Designing a minibinder against alkylhydroperoxidase

The target is alkylhydroperoxidase: MYLKTVSDDEATGELAEVYEAERSDMGAVMNATRSLSARPDLAAPVEALLHQLRDGFSLGLEAFRMITLVVAKNVPSSYCSHVYFRGLSRFTGREKALAIQKDHRSAGLSEREVAMLDYAEQIAVDASRIDETHIERLRGVGFSDLEIADIAYAASFRSFLSRYFDAVGATAEPEFLDADEAVRATLSVGKA

The starting binder is: MKSDKLGNFTDEQLKAIFERHAKKLPEKTKEGLTEMIDQQFDLAPDDVFDKFKEFAKEYLAKQ

Predicted structure:
Amino acid sequence: MYLKTVSDDEATGELAEVYEAERSDMGAVMNATRSLSARPDLAAPVEALLHQLRDGFSLGLEAFRMITLVVAKNVPSSYCSHVYFRGLSRFTGREKALAIQKDHRSAGLSEREVAMLDYAEQIAVDASRIDETHIERLRGVGFSDLEIADIAYAASFRSFLSRYFDAVGATAEPEFLDADEAVRATLSVGKA
Amino acid sequence: MKSDKLGNFTDEQLKAIFERHAKKLPEKTKEGLTEMIDQQFDLAPDDVFDKFKEFAKEYLAKQ
Repeated sequence: MYLKTVSDDEATGELAEVYEAERSDMGAVMNATRSLSARPDLAAPVEALLHQLRDGFSLGLEAFRMITLVVAKNVPSSYCSHVYFRGLSRFTGREKALAIQKDHRSAGLSEREVAMLDYAEQIAVDASRIDETHIERLRGVGFSDLEIADIAYAASFRSFLSRYFDAVGATAEPEFLDADEAVRATLSVGKA
Repeated sequence: MKSDKLGNFTDEQLKAIFERHAKKLPEKTKEGLTEMIDQQFDLAPDDVFDKFKEFAKEYLAKQ
């Protein structure tokens, strides 16, 4: 961590509530969550937005994790890649999650899923290149405007988080690093 | 240097976490508990995740 953050013992108010909720659900405060406390008053709003977007995601958690992993690769973010490889692997298994991370167009996904991830990738790389033809493609494979907005929110918010975490020096906890050295190397797409 | 796992909870502590989330479900079905575990704990370490699946079986057996 490059910046001063608030420790568990020092946390008060809404920040303490964020830390306690995460300890209660995950057994510890993630380094990413702790990094938000470099500006203590923003930790709760950021976490609330993440949870609301994720829990209400119109395409479900598996799609949310696919978007997250593809965006993390393309920002790039090693931290988010290590964490959310585990998250996606719970749904797809490790082999398919790696295939999606390496090239989602060649991972046996449906045309609808590939279109979703192409859009999410473009948002991570350069959203200024998006135009109505991208939206028409998504509609053409059956996405509603609400679903398209959700993809855009998920891709944009992961880009925000991934950039912030690297900007302030948050690093992956050892328990998120895969046991396989080759997998760890593949997921180390950005900062070491 | 060895790294500690995220969370060194006892089985009793993990069961309490599981039950707190399970109580929020409107119906305690196998499908509902499985979905809850997948949505809430997909980032948990493998051994913790597996324990939650065991707790779901125990919870249903008590129904």

All structures and outcomes here are computed rather than measured, so read every effect on binding as a prediction.

Mutant 1 changes F to L at position 9, in a loop of the starting binder, which has no reliable placement on the target. Does it gain or lose affinity?

Result: Neither; predicted affinity is about the same. The smaller hydrophobic side chain leaves the placement uncertain, and the starting binder remains the current lead.

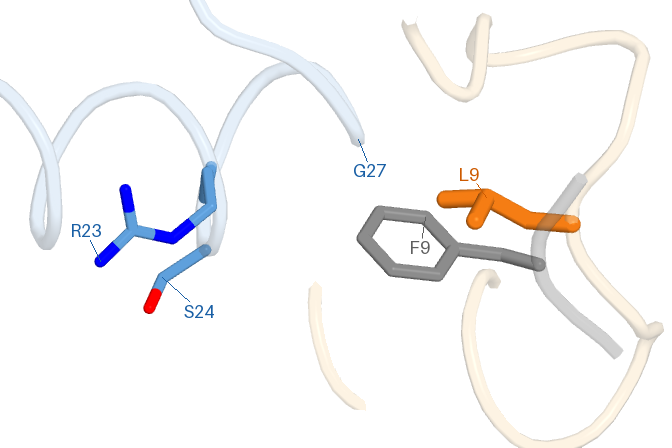
F to L at position 9 with target R23, S24 and G27, showing the old side chain in gray, the new one in orange and target residues in blue. In every panel, a dashed line is a polar contact in that particular model; only those that persist from model to model count as bonds in the text.

Mutant 2 changes G to K at position 7, a loop site with no established contacts. Does binding get better or worse?

Result: Worse, the prediction says. Lysine adds charge and restricts the backbone more than glycine, but neither design docks convincingly, so contacts cannot explain the loss. G7 stays.

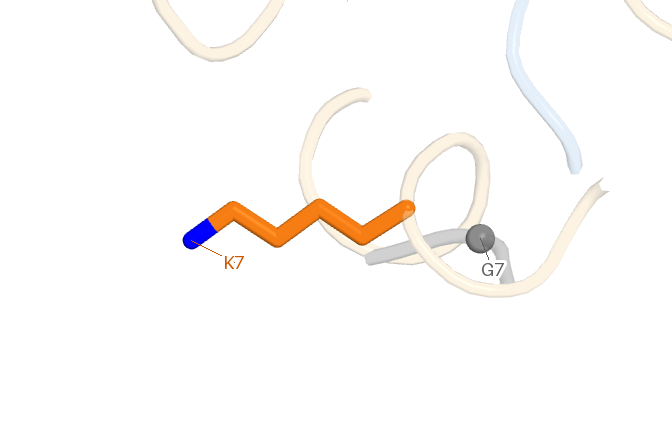
G to K at position 7, with the old binder overlaid on the new pose and no target residue near enough to draw.

Mutant 3 changes S to Q at position 3 and D to Q at position 42, both in loops, and R to K at position 20 in helix 1. Their contacts in the current lead are unknown. Is the combination harmful or helpful?

Result: Harmful to modeled binding, apparently. The binder still finds no definite site, and no single substitution can be blamed. None is kept.

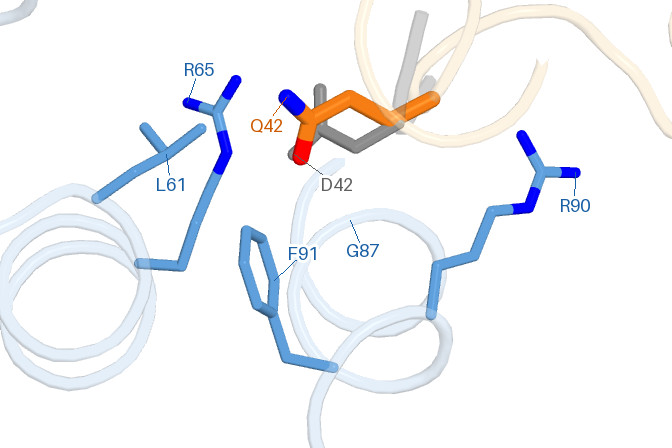
D to Q at position 42, with target L61, R65, G87, R90 and F91.

Mutant 4 changes A to M at position 44, another loop site without known partners. What is the consequence for target engagement?

Result: Much stronger engagement is predicted, and this becomes the current lead. The binder now has a defined pose, in which M44 rests against target M26 and its backbone hydrogen bonds to target R90. The long, flexible methionine probably anchors the loop by reaching a hydrophobic surface that alanine cannot.

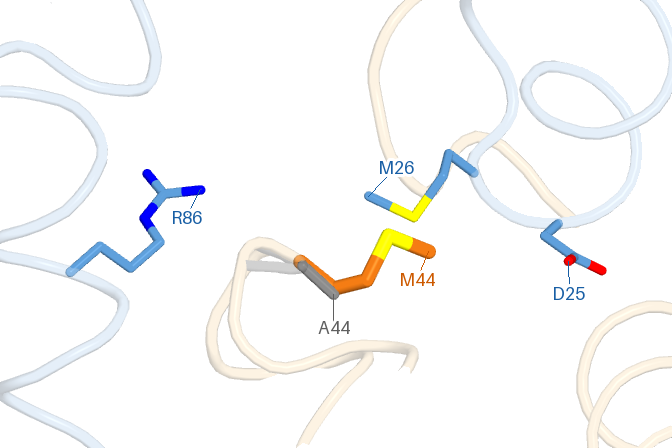
A to M at position 44, with target D25, M26 and R86.

Mutant 5 changes K to Y at position 2 and L to H at position 6, both loop sites. K2 has no consistent partner, while L6 lies against target M26, E175 and F176 and makes a backbone hydrogen bond to that E175. Is affinity gained or lost?

Result: Predicted affinity falls sharply, and the pair is discarded. The pose becomes uncertain again. Polar histidine may suit the target's methionine and phenylalanine poorly, though its effect cannot be separated from the tyrosine's.

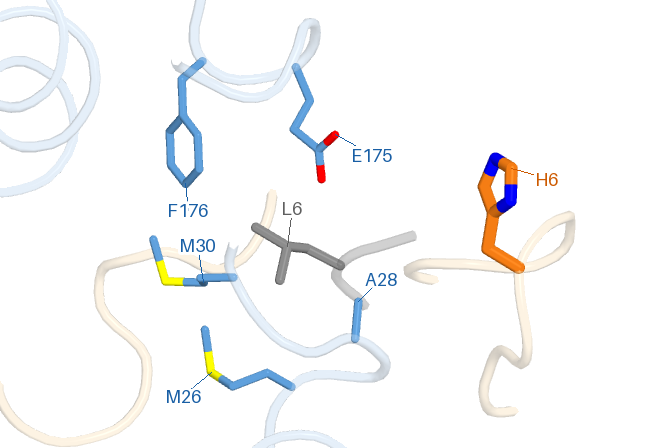
L to H at position 6, overlaid on the earlier pose, with target M26, A28, M30, E175 and F176.

Mutant 6 changes only L to I at position 6, where leucine meets target M26, E175 and F176. Does binding improve or worsen?

Result: Most likely neither, by the prediction, so L6 stays. Isoleucine preserves those contacts and adds target A28, while binder R20 gains a hydrogen bond to the backbone of target S24. The patch seems to accept either branched hydrophobic side chain.

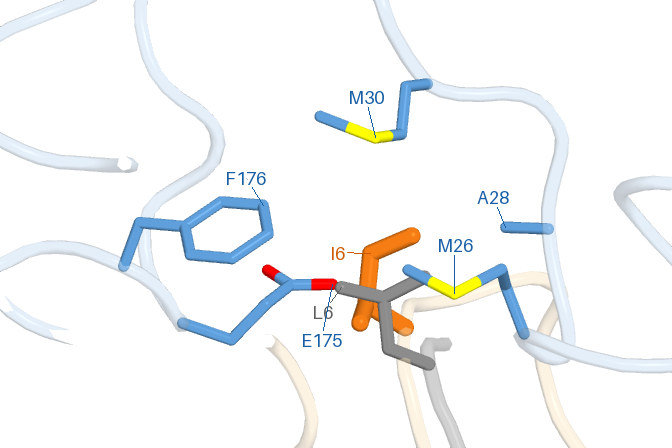
L to I at position 6, with target M26, A28, M30, E175 and F176.

Mutant 7 changes K to Q at position 2, D to E at position 38 and P to A at position 45. K2 makes no lasting contact, D38 in helix 2 leans on target F91, and loop residue P45 grazes target R86 and R90. Is this helpful or harmful?

Result: Apparently harmful to computed binding, and the current lead stands. The substituted positions keep the same contacts, and binder L6 even adds target A28, M30 and E173. The contacts do not account for the decline.

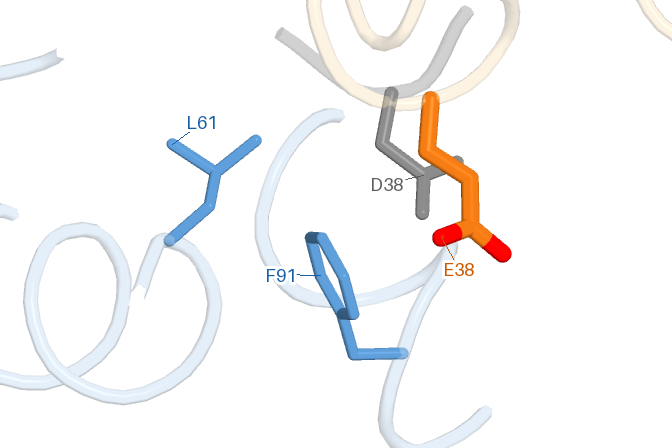
D to E at position 38, with target L61 and F91.

Mutant 8 changes R to S at position 20 and F to Y at position 41. Both meet target D25, R20 through a salt bridge from helix 1 and F41 through packing from helix 2. What happens to engagement?

Result: Far weaker engagement is expected, with no dependable pose, so R20 and F41 stay. Serine cannot replace the salt bridge, and tyrosine's hydroxyl may be hard to accommodate. Either or both could be responsible.

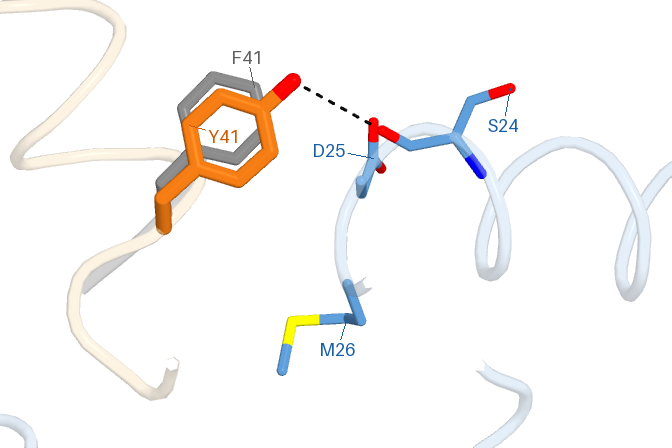
F to Y at position 41, with target S24, D25 and M26.

Mutant 9 changes D to K at position 38 and Q to R at position 39. These helix 2 residues touch target F91 and L61, respectively. Does the binder gain or lose affinity?

Result: It gains predicted affinity and becomes the current lead. Both contacts persist, K38 also reaches target R90, and binder D42 settles against target G87 and R90. Long side chains may pack better here, and added positive charge may suit target D55, but neither substitution is tested alone.

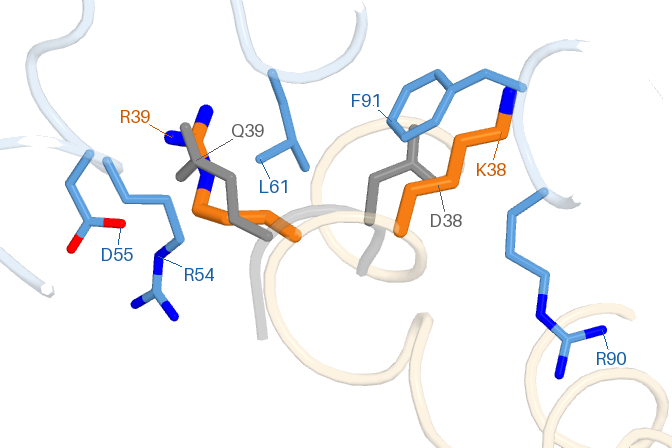
D to K at position 38 and Q to R at position 39, with target R54, D55, L61, R90 and F91.

Mutant 10 changes F to L at position 9, where phenylalanine now lies across target D25, M26 and G27. Does binding get worse or better?

Result: Much worse in the prediction, so F9 stays. Leucine touches only target G27. Binder G7 also loses its backbone hydrogen bond with target M26, and binder L43 loses contact with target M30. In this particular sequence, the ring may help hold the loop in place.

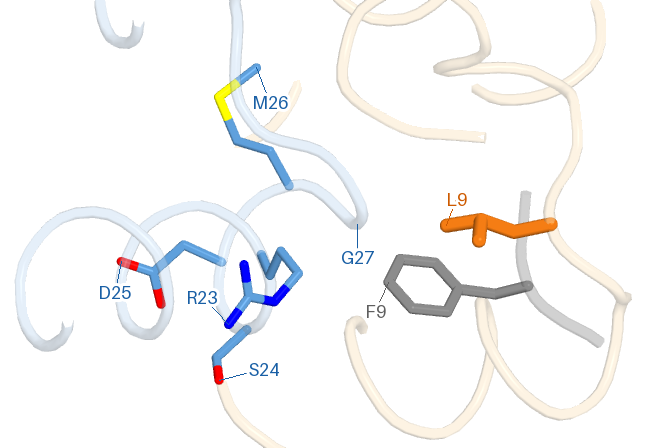
F to L at position 9, with target R23, S24, D25, M26 and G27.

Mutant 11 changes D to W at position 4 and K to V at position 38. Loop residue D4 brushes target G27 and A28, while K38 lies along target R90 and F91. Is the pair harmful or helpful?

Result: Harmful to predicted binding, it appears, and neither is kept. W4 covers target A28, E173, E175 and F176, but V38 retains only target F91. The bond from binder G7 to target M26 disappears, as does the contact from binder L43 to target M30. These losses may outweigh the tryptophan's new packing.

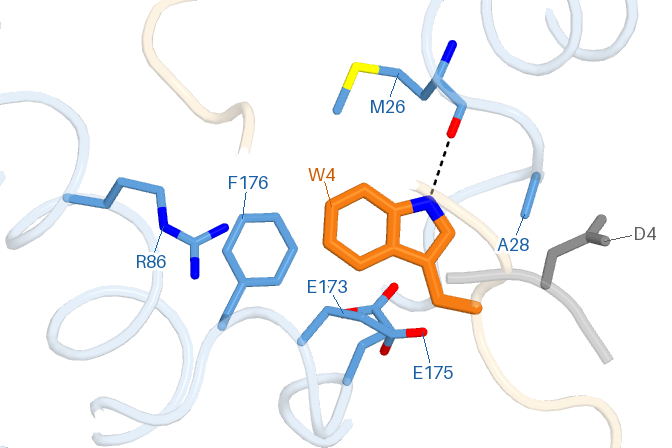
D to W at position 4, with the old binder overlaid on the new pose beside target M26, A28, R86, E173, E175 and F176.

Mutant 12 changes D to E at position 42. The aspartate forms a salt bridge with target R65, sits against target G87 and R90, and hydrogen bonds to that R90 through its backbone. How does engagement respond?

Result: Probably no real change in modeled engagement, so D42 stays. Glutamate keeps the salt bridge and backbone bond while trading packing against target R90 for R65. The extra length seems tolerated without benefit.

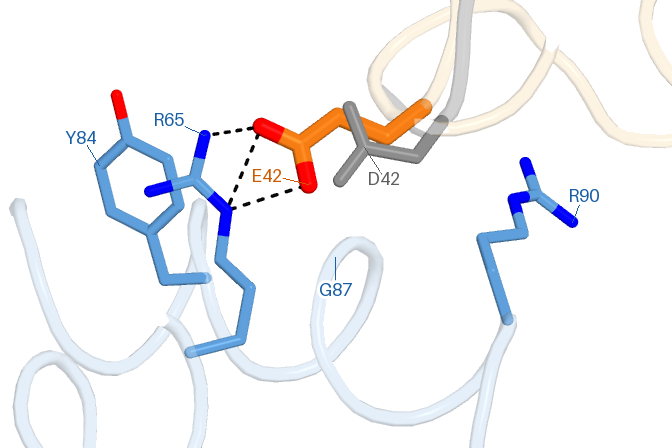
D to E at position 42, with target R65, Y84, G87 and R90.

Mutant 13 changes K to Y at position 5, a loop site in light contact with target M26, G27, A28 and E175. Does affinity rise or fall?

Result: Predicted affinity falls steeply and the pose is no longer well defined, so K5 stays. Such light contacts do not explain so large a loss. Perhaps the ring crowds the loop, or the positive charge matters near target E175.

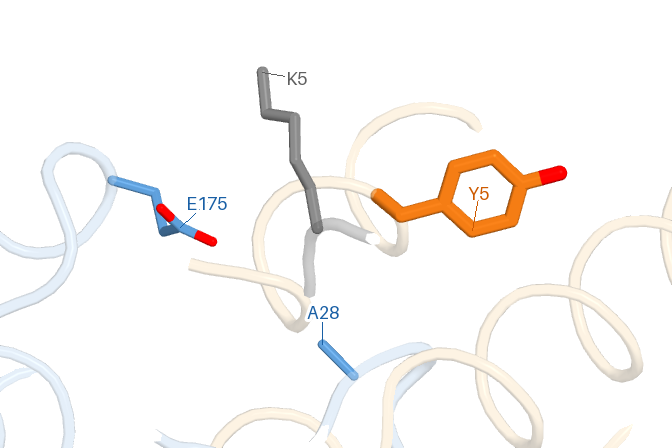
K to Y at position 5, overlaid on the earlier pose, with target A28 and E175.

Mutant 14 changes L to I at position 6 and N to D at position 8. L6 contacts target M26, E175 and F176, while N8, in the same loop, has no regular partner. Is binding better or worse?

Result: Better, as modeled, and this becomes the current lead. I6 again adds target A28, and D8 finds no stable contact. Since isoleucine alone is neutral in an earlier lead, the gain may reflect an indirect effect of D8 or the changed sequence around I6.

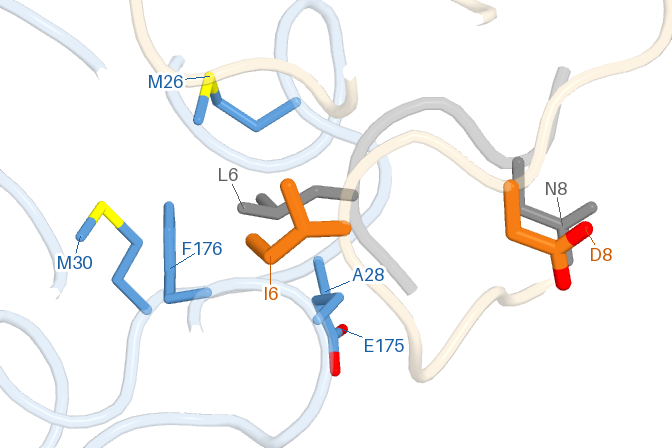
L to I at position 6 and N to D at position 8, with target M26, A28, M30, E175 and F176.

Mutant 15 changes I to R at position 17, D to Q at position 42 and P to E at position 45. I17 in helix 1 skims target S24 and D25. D42 pairs with target R65 and meets G87 and R90, and P45 grazes target R86 and R90. Does this help or harm?

Result: It apparently does great harm to predicted binding, and all three are dropped. R17 forms a salt bridge with target D25 and bonds to the backbone of target S24 and D25, but binder R20 loses its hold on both, suggesting that the arginines compete. Q42 replaces the salt bridge to target R65 with a hydrogen bond. E45 meets the like charge of target E175, to which binder I6 loses its backbone bond. The blame may be shared.

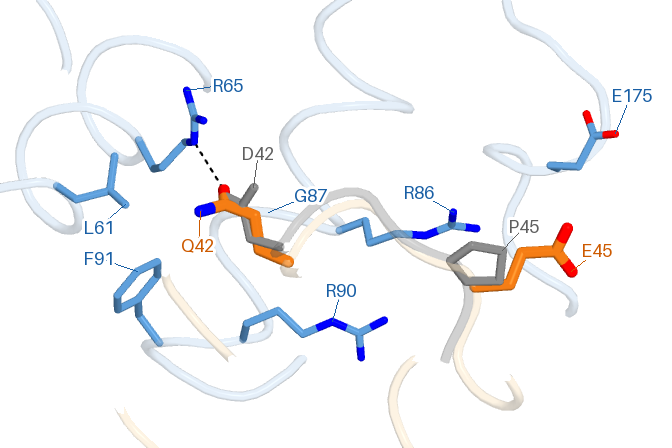
D to Q at position 42 and P to E at position 45, with target L61, R65, R86, G87, R90, F91 and E175.

Mutant 16 changes K to R at position 2, K to N at position 38 and P to T at position 45. K2 has no fixed partner, K38 rests on target F91, and P45 only just reaches target R86 and R90. What follows for engagement?

Result: Weaker engagement is predicted, and the current lead stands. Positions 38 and 45 keep their contacts, while R2 comes close to target R23. Repulsion between these arginines is plausible, though not isolated.

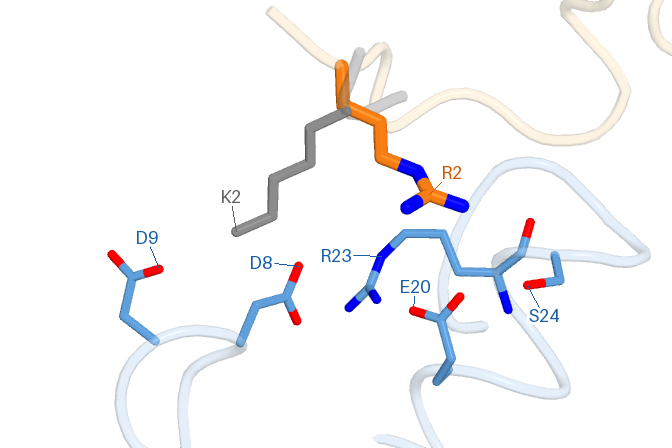
K to R at position 2, with target D8, D9, E20, R23 and S24.

Mutant 17 changes F to L at position 9, I to A at position 17 and D to G at position 42. F9 covers target D25, M26 and G27, and I17 brushes target S24 and D25. D42 has its salt bridge to target R65 and its contacts with target G87 and R90. Does the mutant gain or lose affinity?

Result: It gains predicted affinity, and all three are kept. L9 touches target M26 and G27, A17 remains peripheral, and G42 retains only the backbone bond to target R90. Binder K38 now hydrogen bonds through its backbone to target R65, and also to the backbone of target R90. Binder I6 adds target M30 but loses its bond to target E175. Glycine may let the end of helix 2 settle differently, but no substitution can be credited alone. The same change at position 9 is very costly in mutant 10, so context seems to matter.

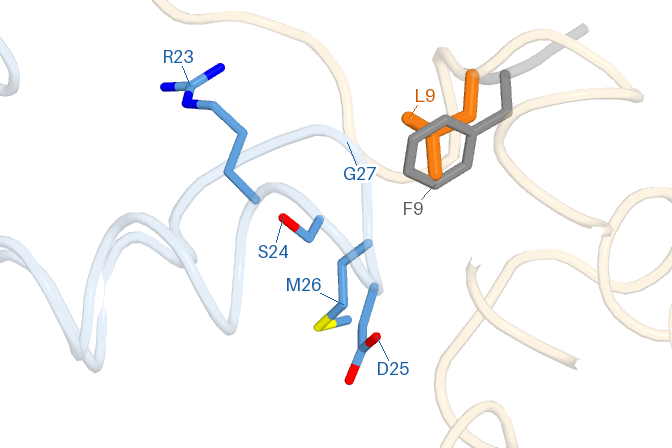
F to L at position 9, with target R23, S24, D25, M26 and G27.

Mutant 17 is the best design overall, with a confidently modeled interface and far better predicted binding than the start: MKSDKIGDLTDEQLKAAFERHAKKLPEKTKEGLTEMIKRQFGLMPDDVFDKFKEFAKEYLAKQ

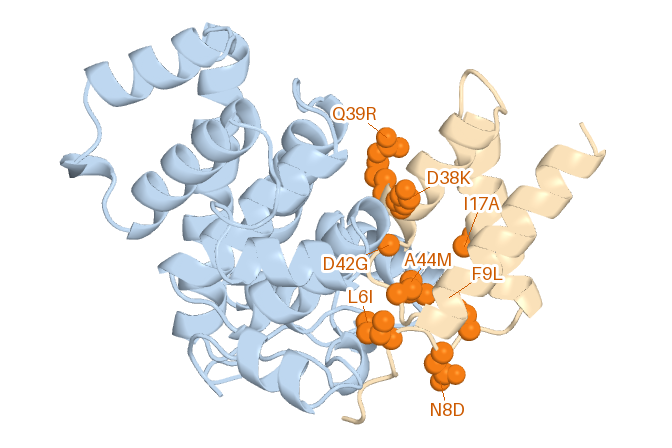
The final complex, with the target in pale blue, the binder in pale orange and side chains that differ from the start as orange spheres.

The predictions favor hydrophobic side chains around target M26. Methionine at binder position 44 gives the clearest single gain. Position 6 suits isoleucine or leucine against target M26 and F176, G7 supplies a backbone hydrogen bond, and position 9 takes phenylalanine or leucine depending on the rest of the sequence. Binder L43 adds packing against target V83 and Y84.

Around these, the predictions favor complementary charges and hydrogen bonds. Binder R20 pairs with target D25, supported by binder H21 and F41. Binder D4, R39 and D46 pair with target R23, D55 and R90, respectively. Lysine at position 38 and the backbone at positions 42 and 44 also hold target R90, and the best design needs no side chain at 42.

The predictions disfavor tyrosine at position 5. With less certainty, because they are tested only in combinations, they also disfavor histidine at 6, serine at 20 together with tyrosine at 41, a competing arginine at 17, and like charges facing target R23 or E175. Added contacts appear to be worth little when they displace existing ones.